Researcher: The target is a DUF433 domain-containing protein from the Terrabacteria group: MEFTGLRKSDDRAFPEITYVRGASGELVPVLRGTRLRVQTVVIAAHKWGFSPNQIATEYDLSEAQVNDVFAFYAAHSQEIDASIAAERIIEAANL

The starting design is a 76-residue minibinder: SRKELLAKVRRQFREAIRLSNLFPVSGEYEELNETFEKIDKISSAIMLNIDLLAKYFDEFMSQIRRLERIVERLSQ

How does it sit?

Modeller: Every structure and outcome here is computed, not measured. The binder's first helix lies against target W48, F50, E58 and Y59. The following loop and early second helix surround target R35. Further along, binder D40 pairs with target R37, and binder L48 rests by target I43 and I84.

Researcher: Binder L32 leans on target R35. Is L32I predicted to bind better, worse or equivalently?

Modeller: Equivalently, so the starting design remains the incumbent. Isoleucine offers a similar hydrophobic surface and keeps the contact.

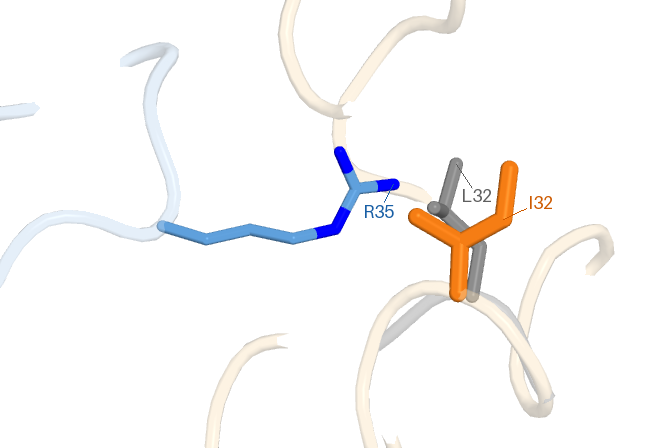
L32I beside target R35, with the old side chain gray, the new one orange and target residues blue. These views use one predicted model apiece and draw its polar contacts as dashes; the description keeps to bonds found in a majority of the models.

Researcher: Binder I17 touches target Y59. How does I17N with L32E fare against the incumbent?

Modeller: It is predicted to fare worse, with no reliable placement on the target. Both changes make hydrophobic contact residues polar, and either could be responsible.

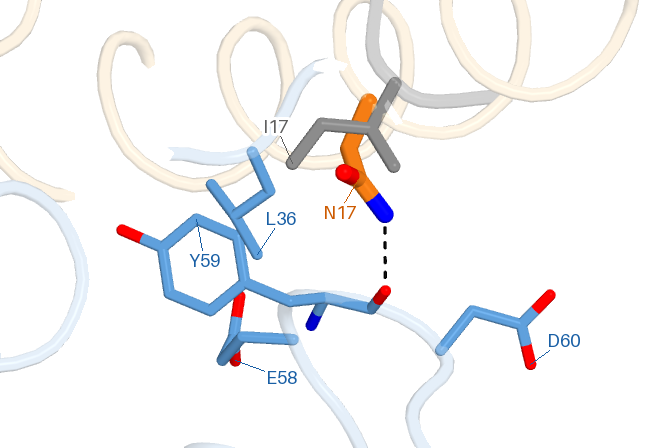
I17N with target L36, E58, Y59 and D60.

Researcher: Binder N21 hydrogen-bonds to target D60, and F23's backbone to target R35. Do N21D, F23L and L32V together hurt binding?

Modeller: No, they're essentially neutral in the model. D21 puts a negative charge near target D60, but L23 keeps the backbone bond, which needs no particular side chain, and V32 still meets target R35.

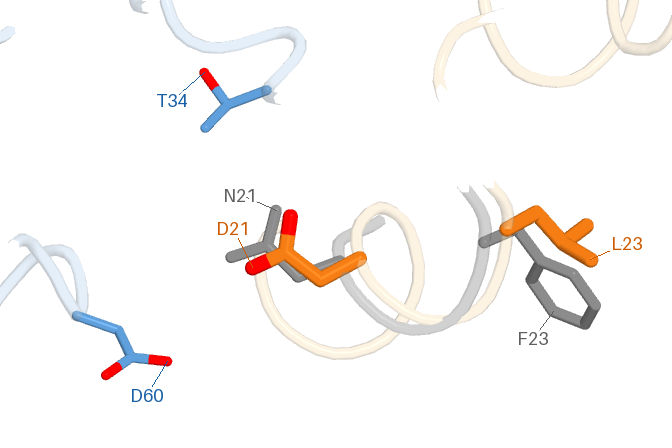
N21D and F23L with target T34 and D60.

Researcher: Binder L6 contacts target W48, and S20 bonds to target R35 through backbone and side chain. Is L6F with S20E likely to strengthen binding?

Modeller: No, it is predicted to weaken it, and the pose becomes uncertain. Either larger side chain might crowd its site.

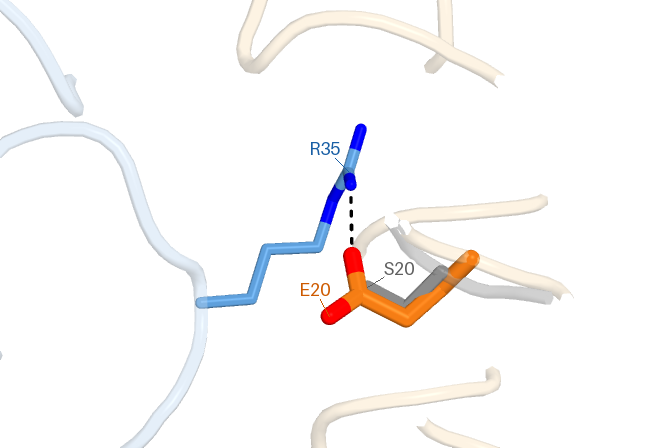
S20E beside target R35.

Researcher: Binder K41 grazes target R37 and E87, and I42 grazes target L95. Good or bad for binding: K41E with I42L?

Modeller: Neither, by prediction. E41 sits near the like-charged target E26, and L42 has no lasting contact. Both positions seem peripheral.

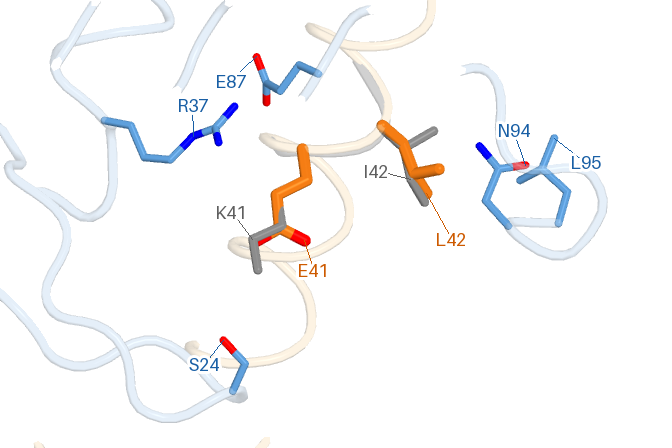
K41E and I42L with target S24, R37, E87, N94 and L95.

Researcher: Binder F13 contacts target L36, T40 and Y59; E37 contacts target G22 and bonds to A23's backbone; L48 nestles among target I43, I84, E87 and R88. Are F13N, E37Y and L48Y together likely to be harmful?

Modeller: Yes, harm is predicted, and no dependable pose emerges. Three contact sites change at once, so none can be singled out.

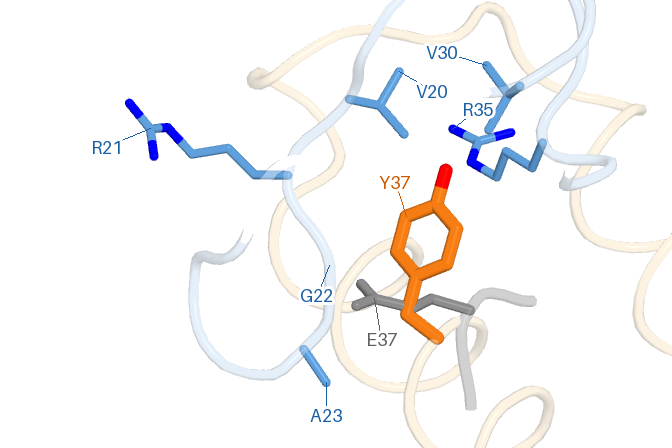
E37Y with target V20, R21, G22, A23, V30 and R35.

Researcher: Binder D40 forms a salt bridge with target R37 and hydrogen-bonds to its backbone and to target T40. Evaluate D40Y with L32E and E37D.

Modeller: A worse binder, as modelled, without a settled pose. Tyrosine cannot replace the carboxylate's charge pairing, though the other changes may contribute.

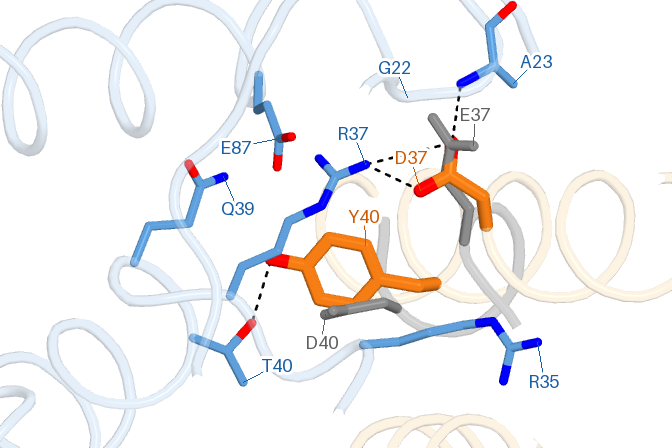
D40Y and E37D with target G22, A23, R35, R37, Q39, T40 and E87.

Researcher: Binder N33 hydrogen-bonds to target R35, and L48 occupies the patch by target I43. How does N33R with L48K compare?

Modeller: It is expected to fare worse, and its placement is unclear. Arginine could repel target R35, and lysine would bring charge into a partly hydrophobic site.

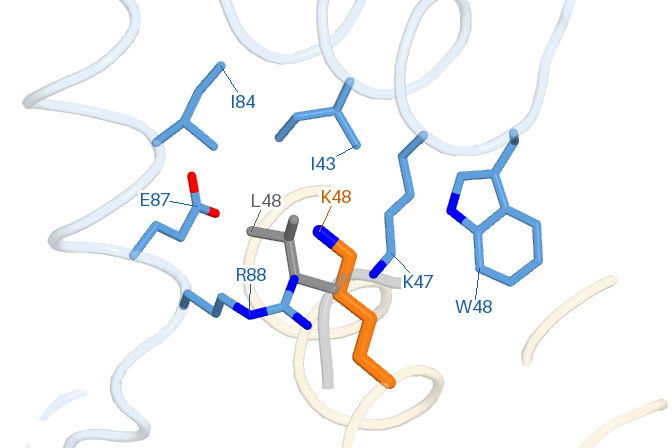
L48K laid onto the earlier design's pose, with target I43, K47, W48, I84, E87 and R88.

Researcher: Before I order K41G, which removes the lysine skimming target R37 and E87, does it hurt?

Modeller: No, it's predicted to be neutral. Glycine stays marginally in touch with both, suggesting the lysine contributes little here.

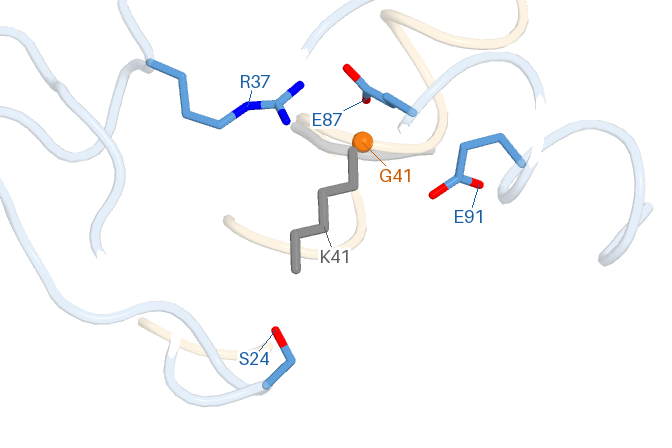
K41G with target S24, R37, E87 and E91.

Researcher: Neither binder K8 nor G27 has a consistent target contact. Is K8E with G27P likely to strengthen binding?

Modeller: Yes, a gain is predicted, and this becomes the incumbent. Neither new residue engages the target, and binder N21 loses its bond to target D60, so contacts don't explain it. Proline may stiffen the loop, but its effect isn't separable from K8E's.

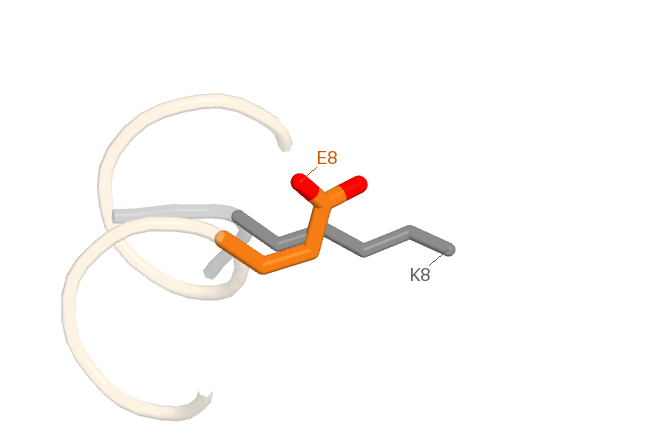
K8E, with no target residue close enough to draw.

Researcher: In this incumbent, binder L6 meets target W48, D40 holds target R37 and T40, and M47 touches target I43 and A44. Good or bad: L6R, D40Y and M47I?

Modeller: Bad, by a large predicted margin, with no trustworthy pose. Losing the aspartate is again a suspect, as is putting charge at position 6.

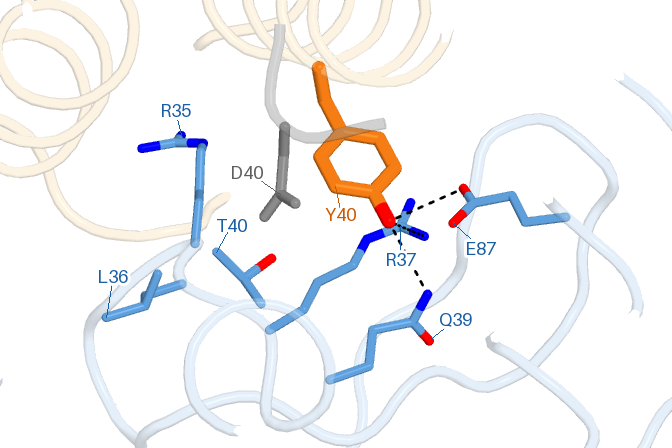
D40Y with target R35, L36, R37, Q39, T40 and E87.

Researcher: Binder R14 lies along target E58, making a salt bridge and bonding to its backbone. Is R14Y likely to be harmful?

Modeller: Yes, the predicted harm is large, and the model cannot place it reliably. A rigid, uncharged ring probably suits this acidic spot poorly.

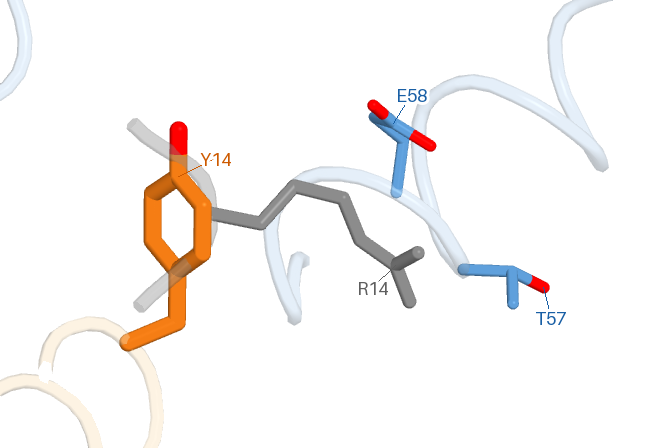
R14Y laid onto the earlier design's pose, with target T57 and E58.

Researcher: Binder D40 bonds to target R37 and T40, while L52 makes no regular contact. Evaluate D40L with L52M.

Modeller: A far worse predicted binder, with an unresolved pose. Leucine's side chain can make none of those bonds. Every design replacing D40 falls behind, though always alongside other changes.

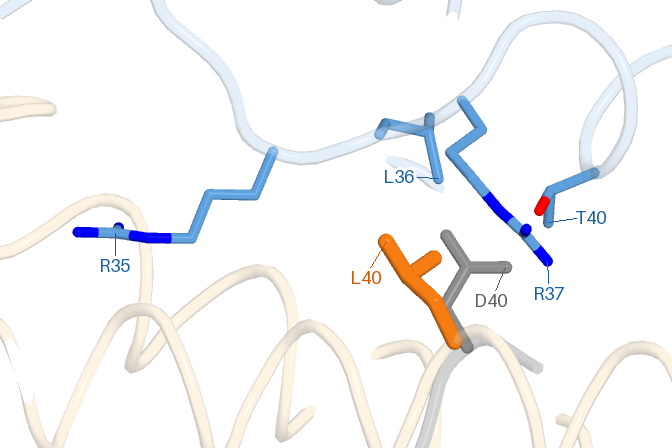
D40L with target R35, L36, R37 and T40.

Researcher: Binder A54, in the third helix, has no stable target contact. How does A54P fare?

Modeller: Far better in the prediction, making it the incumbent. Proline doesn't engage the target either, but contacts shift elsewhere. Binder R14 bonds to target T57's backbone, M47's backbone bonds to target W48, and N21 meets target T34, while binder R10 leaves target F50, V25 leaves target G33 and K41 loses a salt bridge with target E26. Near the helix's start, proline may fix a favorable backbone shape.

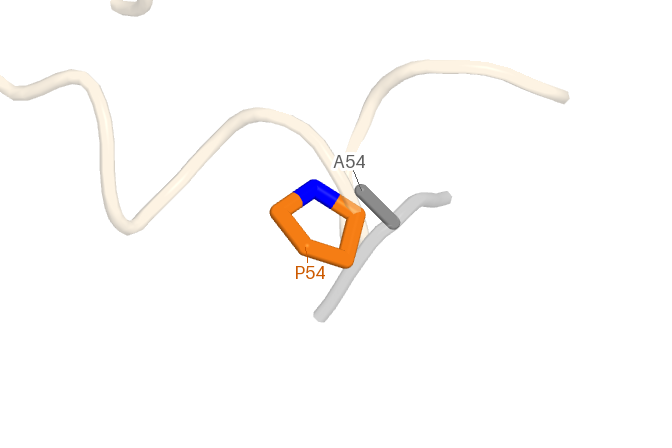
A54P, with the old binder laid onto the new pose and no target residue close enough to draw.

Researcher: Binder R14 now touches target E58 and bonds to T57's backbone. Does R14K hurt?

Modeller: No, it's modelled as neutral and isn't kept. Lysine preserves both contacts and adds a salt bridge to target D60. Given the tyrosine result, a flexible positive side chain seems to be what matters.

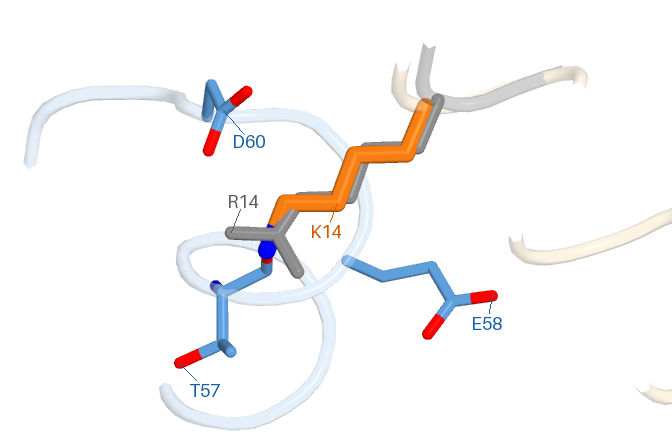
R14K with target T57, E58 and D60.

Researcher: Binder S43 has no persistent contact, and A45 touches target E91. Are S43Y and A45Y, together with R14K, likely to strengthen binding?

Modeller: Yes, by prediction, and all three enter the incumbent. Y43 lies against target T40 and Y59, hydrogen-bonding to the latter. Y45 covers target E87 and E91, and K14 stays against target E58. Binder L52 and K55 also reach target E91. Since R14K alone is neutral, the added tyrosine surface probably helps, though neither ring is tested separately.

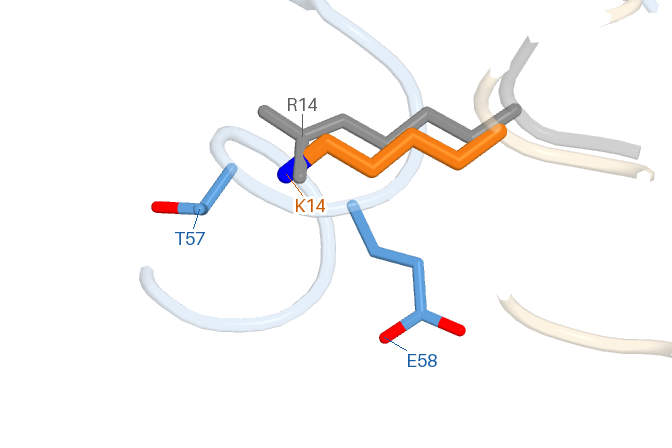
R14K with target T57 and E58.

Researcher: Binder F13 still sits against target L36, T40 and Y59. Good or bad: F13S?

Modeller: Neither, as computed, so F13 stays. Serine gives up those contacts, while binder R10 and Y43 pick up target W48. Y43, which shares two of F13's partners, may make the ring dispensable here.

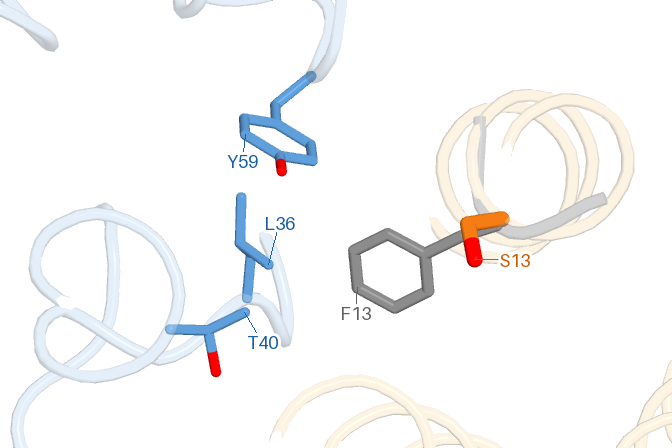
F13S with target L36, T40 and Y59.

Researcher: Binder S26 brushes target R35. L48 contacts target I43, I84 and R88, with its backbone bonded to target K47. Is S26K with L48I likely to be harmful?

Modeller: No, it's predicted neutral, and the incumbent stands. K26 remains peripheral, and I48 keeps all those contacts, as suits a similarly sized hydrophobic residue.

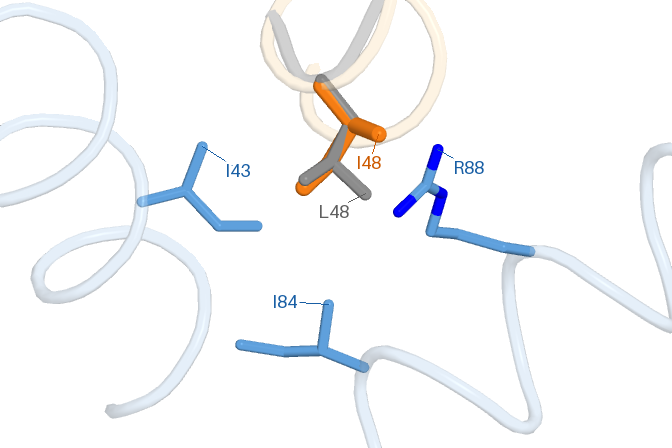
L48I with target I43, I84 and R88.

Researcher: Which design is best overall?

Modeller: The one carrying K8E, R14K, G27P, S43Y, A45Y and A54P. It has a confidently modelled interface and is predicted to bind far better than the start.

Its sequence is: SRKELLAEVRRQFKEAIRLSNLFPVSPEYEELNETFEKIDKIYSYIMLNIDLLPKYFDEFMSQIRRLERIVERLSQ

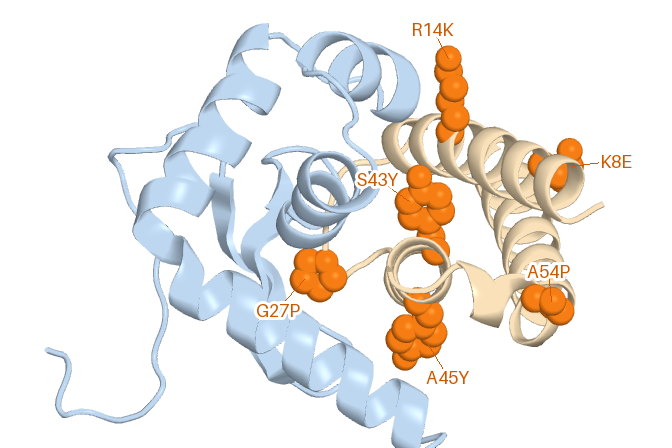
The final complex, with the target pale blue, the binder pale orange and side chains that differ from the start as orange spheres.

Researcher: What does this target want from a binder?

Modeller: The predictions favor aspartate at binder position 40 for target R37 and T40, and arginine or lysine at 14 for target E58. Around target R35, they favor keeping S20, N33 and an aliphatic residue at 32. Leucine or isoleucine suits 48, against target I43 and I84, and hydrophobic L6 and I17 cover target W48 and Y59. Tyrosines at 43 and 45 extend the interface together. Away from the target, proline at 54 is favored, as is P27 with E8.

They disfavor tyrosine at 14. Less certainly, because those changes come in groups, they disfavor replacing D40, enlarging S20, charging 6, 32, 33 or 48, and making 17 polar.